User: The site I'm looking at poses a mixed chemical problem. Several acidic side chains sit among tyrosines, and an arginine lies in the same patch, so a binder needs positive charge in one place and negative charge in another. The target is a DUF4828 domain-containing protein from Liquorilactobacillus, and the binder is an antibody Fv. Here are the sequences, each chain numbered sequentially.

Target: MNISNRYIGKWNFKDDINGRVHILQITKTLNILIDNRELPGKIVHLDEKELLFLDTYGYHLRVDVSEDRPISLFDEADNQVYPVTRCENLGKTEVTKGK

Starting heavy and light chains: VH: EVQLVESGGGLIQPGGSLRLSCVVSGFTVSSFKMSWIRQAPGKGLEWVSVIATSGSTGYADSVKGRFTISRDSSQNTLYLQMNSLRAEDTAVYYCARVTRNSLAWGQGTLVTVSS VL: DIQMTQSPSPLSASVGDRVTITCQASQDYGLRPNWYQQKPGKAPKLLIHDDDILEAGVPSRFSGSGSGTDFTFTISSLQPEDIATYYCQQQYGDQITFGGGTKVEIK

In silico complex, binder last:
């Protein structure tokens, strides 16, 4: 089974302080976009329970999995953990500004 | 509200030592990459040192071996220990919180190295 | 190491003029710069992050654009309160790099 398939897609997360909804996109080639802006960096760990990404600014993103699906995003640059949900496939494709 | 307040600057002779402090509020000093940046009178901005969230440190070549960055989470304070000071170290020193894309700055503290 | 080359410096313009400042990175790491305004005796103030995103409270006459290694900062209609030195800035890993600065003056 391809371990990366559980991470691929678009994932909503909410900035509770500002109330904004953001979109994490993980591509088939495991590139990371936040609000349709590519975040340069590299995957430094990937298994069935977590994806760990190091951006070129020196901060980590960690996507945590429960029951074969992503449930949370830790963003070290914000020092925050965000619950994540898959973006709906009901014909909506959302592009929001980056932070 | 994020605030960074530098202190400890002053007049010192070449070869002397000085410790700068930066008390932060609105965030925990160890939760972000922190940096010192300086500006000599009439000159541009120059990066000096960084401490990552992990505690890993980096220094500009001009200060390696003479300056040490550190932090104390219990006091929410960033430090810069400056040893073997030289005239070219004369500058306003800024404390900065480093986010993914940008810096949040203090107001700076002046260090003058002169005989 | 990334070097940032900023031009022009200095720059004189009249109130109401369009002012353009350029910044060139020595290498393309896919990074987008920030722009800071510094007035005498003050710490630098962030105006624009990630190339073209204005900070809250920053007037819309300020803008940024660019890609690769070539970036521009524009004041669409210079105001007297815009007299300052402007810096571009990037970071790569633990390295933080500033442009040399552009002092904007009213003629």
């Amino acid at each position: 089974m391809n371990i990366s398939n559980r991470y691929i897609g678009k994932w909503n997360f909410k900035d509770d302080i500002n109330g904004r909804v953001h979109i994490l996109q993980i591509t088939k080639t495991l590139n990371i976009l936040i609000d349709n802006r590519e975040l340069p960096g590299k995957i430094v760990h990937l298994d069935e329970k977590e994806l760990l990404f190091l951006d070129t600014y020196g901060y980590h993103l960690r996507v945590d999995v429960s029951e074969d699906r992503p449930i949370s995003l830790f963003d070290e640059a914000d020092n925050q953990v965000y619950p994540v949900t898959r973006c709906e496939n009901l014909g909506k494709t959302e592009v929001t500004k980056g932070k | 509200e994020v605030q960074l307040v530098e202190s400890g600057g002053g007049l010192i002779q070449p070869g002397g030592s000085l410790r700068l402090s930066c008390v932060v509020s609105g965030f925990t000093v160890s939760s972000f990459k922190m940096s010192w940046i300086r500006q000599a009178p009439g000159k541009g901005l120059e990066w000096v040192s960084v401490i990552a969230t992990s505690g890993s440190t980096g220094y500009a070549d001009s200060v390696k071996g003479r300056f040490t960055i550190s932090r104390d989470s219990s006091q929410n304070t960033l430090y810069l220990q400056m040893n073997s000071l030289r005239a070219e170290d004369t500058a306003v020193y800024y404390c900065a919180r480093v986010t993914r894309n940008s810096l949040a700055w203090g107001q700076g503290t002046l260090v003058t190295v002169s005989s | 190491d990334i070097q940032m080359t900023q031009s022009p410096s200095p720059l004189s313009a009249s109130v109401g003029d369009r002012v353009t400042i350029t910044c060139q990175a020595s290498q393309d790491y896919g990074l987008r710069p920030n722009w800071y305004q510094q007035k005498p005796g003050k710490a630098p103030k962030l105006l624009i992050h990630d190339d073209d995103i204005l900070e809250a409270g920053v007037p819309s006459r300020f803008s940024g654009s660019g890609s690769g290694t070539d970036f521009t900062f524009t004041i669409s209609s210079l105001q007297p309160e815009d007299i300052a030195t402007y810096y571009c800035q990037q970071q790569y890993g633990d390295q933080i790099t500033f442009g040399g600065g552009t002092k904007v003056e009213i003629k």

How does the starting design handle this site?

Reply: It splits the job between its chains. Heavy-chain R100 forms salt bridges with target D55 and D75 and packs against L39, Y57 and A77. Light-chain D50 and D52 both pair with target R37. Light-chain R32 lies close to R37 despite the like charge, but its side chain hydrogen-bonds to the backbone of E38. All of this is modelling: nobody has made or tested any of these antibodies, and both the structures and the binding effects are computed. The starting design is the first template, and each variant is compared with the template of the moment.

User: Take a variant with two heavy-chain changes, T53S in CDR-H2 and R100L in CDR-H3. What is predicted?

Reply: Predicted binding is greatly reduced, and the template stays. In the template, T53 hydrogen-bonds to target E76 and R100 holds D55 and D75. The variant has no reliable modelled placement, so its new contacts can't be read. The likelier culprit is R100L, since leucine has no charge to offer two aspartates, but the pair is not separated here.

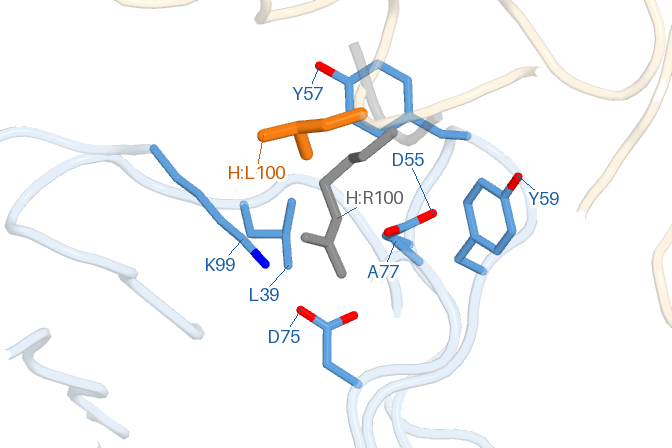
Heavy-chain R100L laid onto the earlier pose, with the old side chain gray, the new one orange, and target residues including D55, Y57 and D75 blue. In every panel, a dashed line is a polar contact in that particular model; the text counts only contacts that most of the models share.

User: What if tryptophan goes in on both chains, as heavy-chain T53W and light-chain D50W, the latter in CDR-L2?

Reply: The predicted effect is strongly negative, so the template is kept. D50 pairs with target R37 through its charge and also through a backbone hydrogen bond, while T53 bonds to E76. Again the model gives no trustworthy pose. Tryptophan is bulky and uncharged, so it probably suits neither spot well, though the variant can't say which change does the harm.

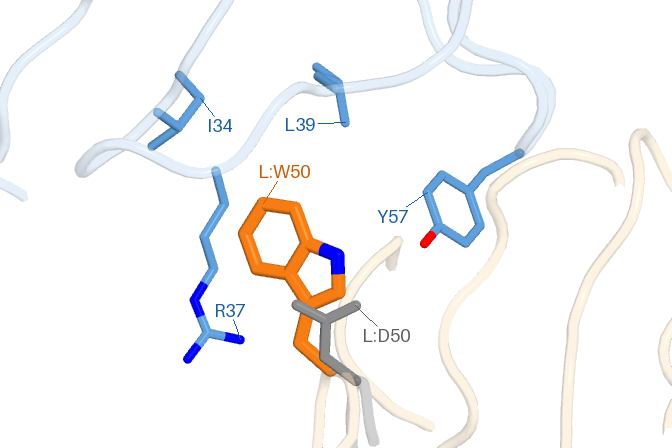
Light-chain D50W, shown with target residues I34, R37, L39 and Y57.

User: Next, three light-chain changes: Y29F in CDR-L1, D51N in CDR-L2 and Q91R in CDR-L3.

Reply: Predicted binding is essentially unchanged, and the template stays. Y29 only grazes target P40, and F29 has no lasting contact; position 51 touches nothing steadily before or after. R91 packs on Y57 just as Q91 does, while neighboring L31 loses its own packing there. With so little altered at the interface, a flat result is unsurprising.

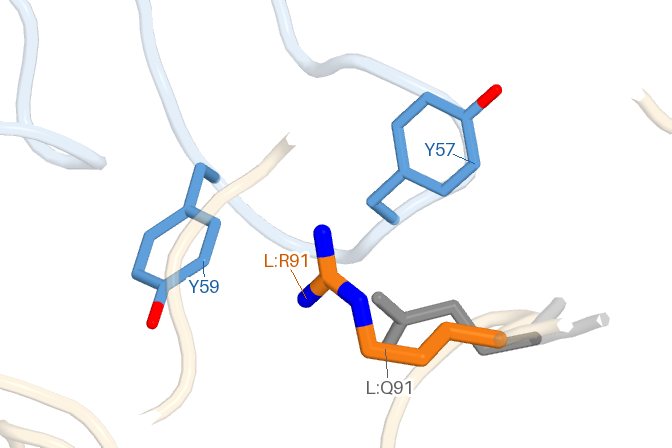
Light-chain Q91R beside target residues Y57 and Y59.

User: Consider heavy-chain R100W together with light-chain L31S in CDR-L1.

Reply: This variant is far inferior by the score, and the template does not move. R100 brings its two salt bridges, and L31 packs on target Y57. No dependable pose emerges for the replacements. Tryptophan could offer an aromatic surface to the tyrosines but not a positive charge for D55 and D75, which may be why it fails; L31S could contribute too.

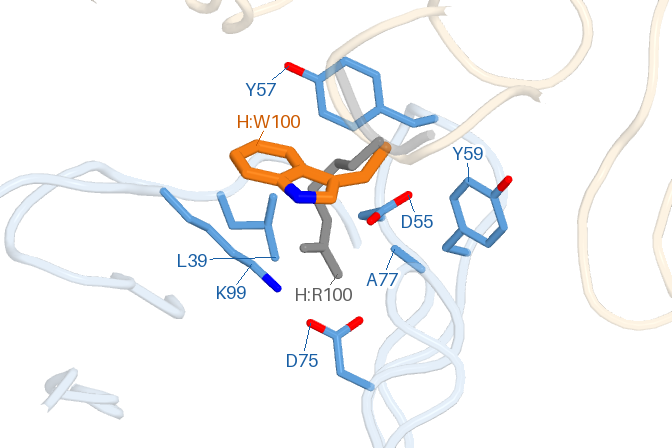
Heavy-chain R100W laid onto the earlier pose, near target residues L39, D55, Y57 and D75.

User: Now heavy-chain T99L in CDR-H3 with light-chain L31T and D51T.

Reply: Computed binding goes up, and this variant becomes the template. T31 packs on both T56 and Y57 of the target, where L31 reached only Y57. L99 makes light contact with Y59 and A77, where T99 grazed Y59 alone, and T51 touches nothing steadily. Elsewhere, the backbone of light-chain R32 gains a hydrogen bond to Y57, while the backbone of heavy-chain K33 loses one to Y59. The broader contact around Y57 may explain the gain, but the three changes share the credit.

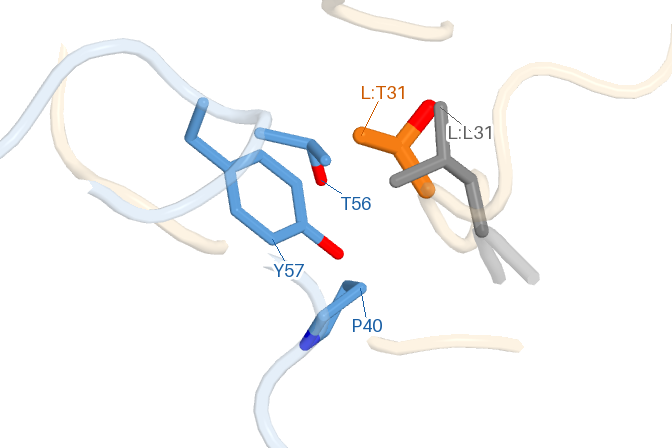
Light-chain L31T, with target residues P40, T56 and Y57.

User: On that template, what do light-chain G30Q and D52Y do?

Reply: Predicted binding is reduced, so the template stands. Q30 does add contacts, packing on target P40 and hydrogen-bonding to T56 through its backbone. D52, however, gives up its salt bridge with R37; Y52 replaces it with a hydrogen bond and packing, and D50 loses its backbone hydrogen bond to R37. A neutral tyrosine is probably a weaker partner for an arginine than an aspartate is.

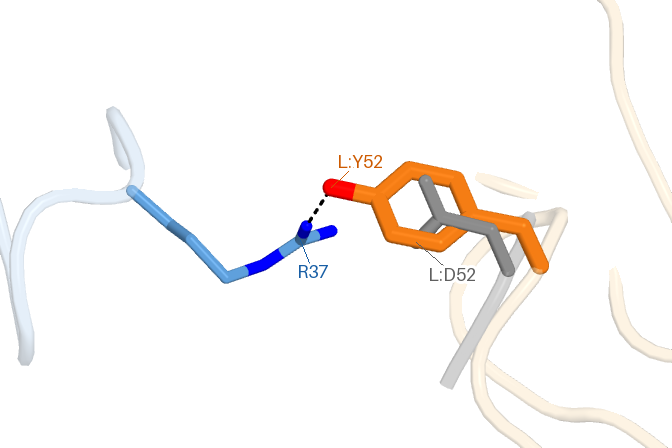
Light-chain D52Y facing target residue R37.

User: How about heavy-chain T53L with light-chain D50Q and G93H, the last in CDR-L3?

Reply: The score barely moves, and the template is retained. L53 swaps the hydrogen bond to target E76 for packing. Q50 loses the salt bridge with R37 but keeps the backbone hydrogen bond. H93 keeps its backbone pairing with T56 and adds packing on T56 and G58. Perhaps the added packing offsets the lost charge pair, though the variant can't confirm that.

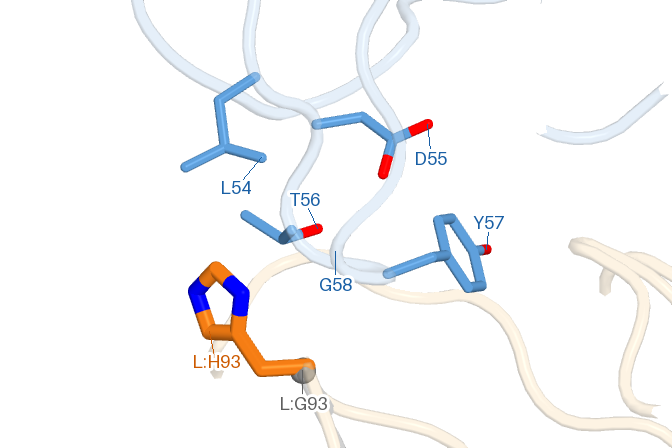
Light-chain G93H among target residues T56, Y57 and G58.

User: Then two neighbors in CDR-L3 of the light chain, G93D and D94N.

Reply: This one is superior by the score and replaces the template. D93 pairs backbone to backbone with both T56 and Y57 of the target, where G93 paired with T56 only. N94 makes no steady contact, as D94 did not, and nearby Q91 gains a hydrogen bond to Y59. The extra hydrogen bonds are a plausible reason, but nothing shows the aspartate side chain itself touching the target, and the two changes are not separated.

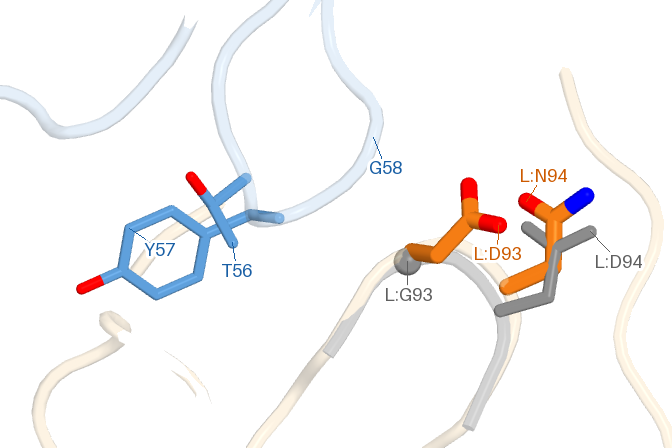
Light-chain G93D and D94N, with target residues T56, Y57 and G58.

User: What does the new template make of heavy-chain R100W combined with light-chain Y92R, in CDR-L3?

Reply: Computed binding goes down sharply, and the template holds. Here R100 packs on target L39, Y57, Y59 and A77 as well as bridging D55 and D75, and Y92 packs on T56. The variant's pose is too uncertain to compare contacts. Losing the positive charge beside two aspartates is again the likely problem, although Y92R is a second suspect.

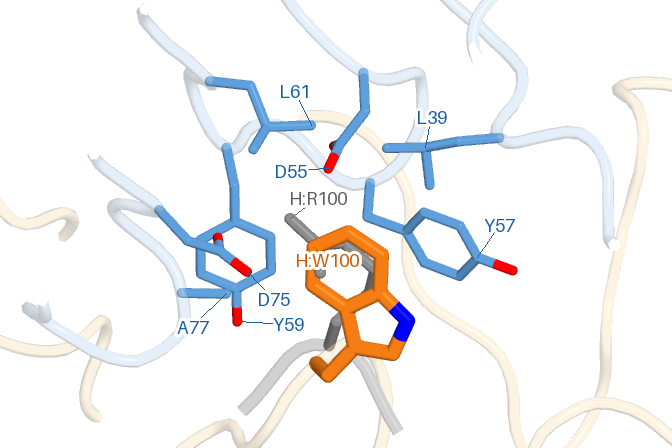
Heavy-chain R100W laid onto the earlier pose, around target residues D55, Y57, Y59 and D75.

User: And light-chain T31P with D93T?

Reply: The predicted effect is negative, and the template remains. P31 loses the packing that T31 has on target T56 and Y57. T93 still pairs with T56 through its backbone but no longer with Y57, and the backbone of R32 loses its hydrogen bond to Y57 as well. Y57 thus loses three contacts at once, which probably accounts for the drop, whichever change matters more.

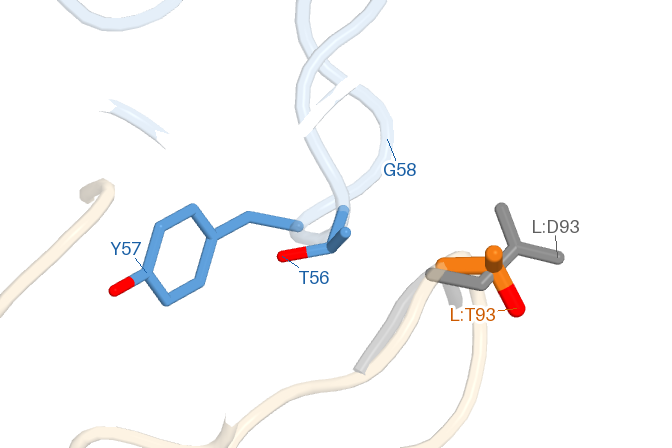
Light-chain D93T near target residues T56, Y57 and G58.

User: Try two CDR-L1 changes in the light chain, G30Y and R32L.

Reply: Predicted binding is reduced by a wide margin, so the template is unchanged. Y30 packs on target P40 and gains a backbone hydrogen bond to T56. L32 keeps the backbone hydrogen bond to Y57 but loses the side-chain one to the backbone of E38. The R37 contacts suffer too: D50 loses its salt bridge and I53 its packing. Leucine's nonpolar side chain can't hydrogen-bond to E38, which may be part of the cause.

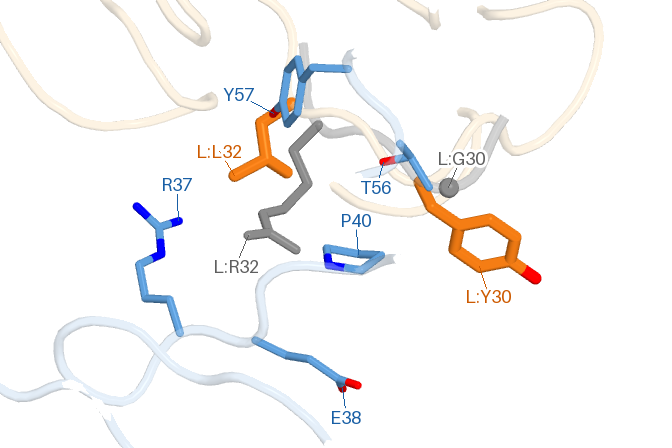
Light-chain R32L and G30Y beside target residues R37, E38, P40 and Y57.

User: What about heavy-chain S31G, in CDR-H1, with light-chain R32I?

Reply: The variant is far inferior by the score, and the template stays. G31 keeps a backbone hydrogen bond to target N79 but loses the packing of S31. I32 only grazes R37 and Y57, so both hydrogen bonds made by R32, to E38 and Y57, are gone. The backbone pairing with Y57 passes from D93 to N94. Isoleucine, like leucine, has no polar group for E38, which fits the result; S31G is not yet cleared.

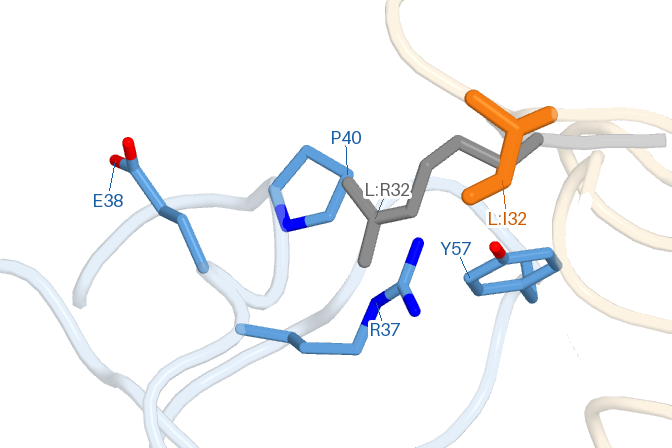
Light-chain R32I, with target residues R37, E38, P40 and Y57.

User: Now heavy-chain T53D with light-chain G30Y.

Reply: Predicted binding is about the same, and the template is kept. D53 loses the hydrogen bond to target E76 and sits near it with like charge, though it still packs there. Y30 packs on P40, and N94 gains a backbone pairing with Y57. These gains may balance the unfavorable charge. The result also shows that G30Y need not be harmful, which shifts suspicion in its earlier pairing toward R32L.

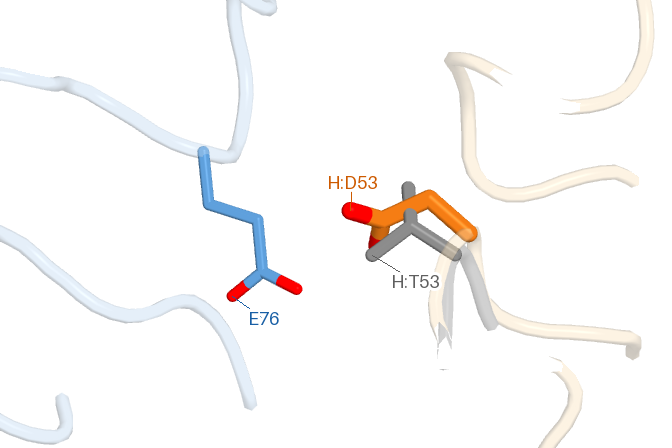
Heavy-chain T53D facing target residue E76.

User: Next, two heavy-chain changes, S31G and L103I, the second in CDR-H3.

Reply: Predicted binding is improved, and this variant becomes the template. The contacts don't explain why. G31 gives up the hydrogen bond and packing that S31 has with target N79, and position 103 has no steady contact with either residue. The backbone pairing with Y57 moves from D93 to N94. At least S31G is compatible with a better score, so R32I looks the likelier fault in their shared variant.

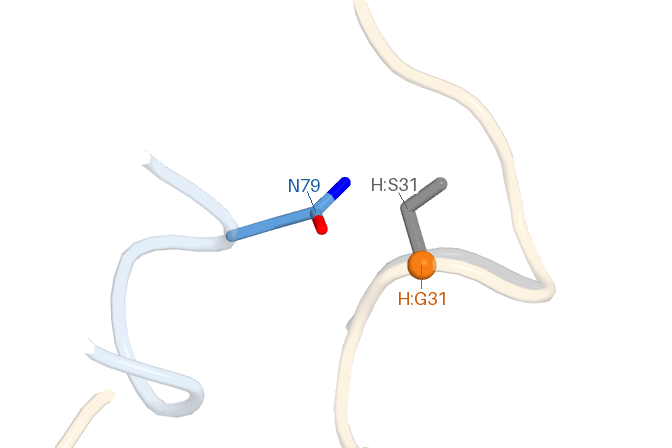
Heavy-chain S31G near target residue N79.

User: And heavy-chain L99M with light-chain T31I?

Reply: The score is effectively level, so the template stays. M99 packs on target D78 but loses the backbone hydrogen bond that L99 makes to Y59. I31 packs on T56 and Y57 just as T31 does. D93 gains a backbone pairing with Y57, while R32 loses its backbone hydrogen bond there. Gains and losses seem to cancel.

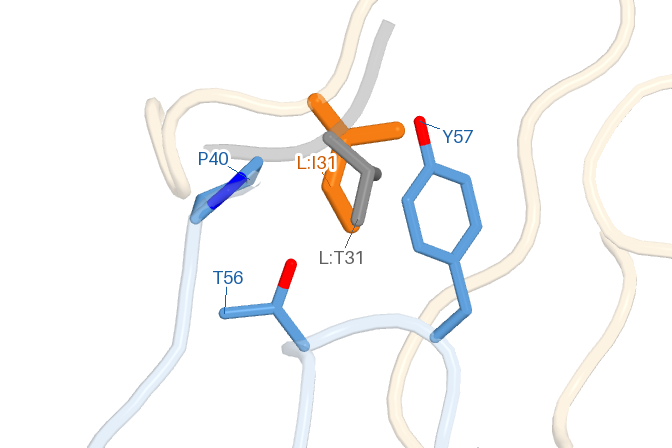
Light-chain T31I, with target residues P40, T56 and Y57.

User: Which design is the overall best, then?

Reply: It is the template holding heavy-chain S31G, T99L and L103I with light-chain L31T, D51T, G93D and D94N. By the score it is far superior to the starting design, and its modelled interface is confident, though real binding remains unknown.

Final heavy and light chains: VH: EVQLVESGGGLIQPGGSLRLSCVVSGFTVSGFKMSWIRQAPGKGLEWVSVIATSGSTGYADSVKGRFTISRDSSQNTLYLQMNSLRAEDTAVYYCARVLRNSIAWGQGTLVTVSS VL: DIQMTQSPSPLSASVGDRVTITCQASQDYGTRPNWYQQKPGKAPKLLIHDTDILEAGVPSRFSGSGSGTDFTFTISSLQPEDIATYYCQQQYDNQITFGGGTKVEIK

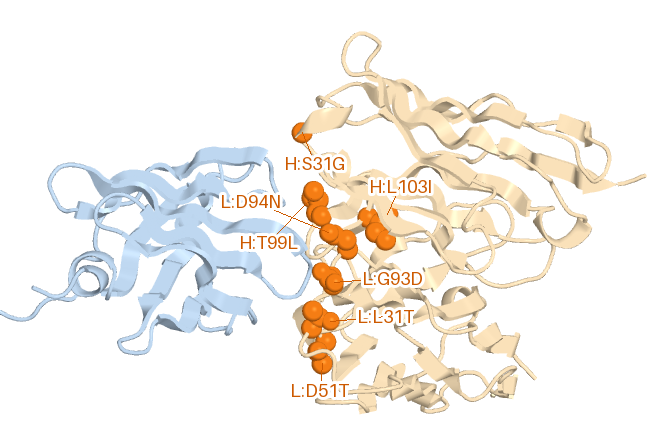
The whole final complex, with the target pale blue, the binder pale orange, and the side chains that differ from the start as orange spheres.

User: What does this target want from a binder?

Reply: The predictions favor charge in the right places first. Heavy-chain position 100 calls for arginine, which reaches D55 and D75 while packing among L39, Y57, Y59 and A77; leucine and tryptophan both score far worse there, though always alongside another change. Light-chain position 32 also favors arginine, for its hydrogen bond to the backbone of E38. Leucine and isoleucine fail there, and their partner changes prove tolerable in other variants.

Opposite R37, the predictions favor acids at light-chain 50 and 52, with some doubt. D52Y accompanies a loss and D50W a large one, but D50Q sits in a variant that scores level, so position 50 looks less strict.

Around T56 and Y57, light-chain position 31 suits threonine or isoleucine, which pack on both, whereas proline loses that contact in a weaker variant. The 93 and 94 stretch works through its backbone, and aspartate followed by asparagine is the best-scoring pair tried. Heavy-chain 53 is more forgiving, accepting leucine or aspartate in level variants. What to avoid, above all, is trading either key arginine for a nonpolar side chain, even one that might pack well.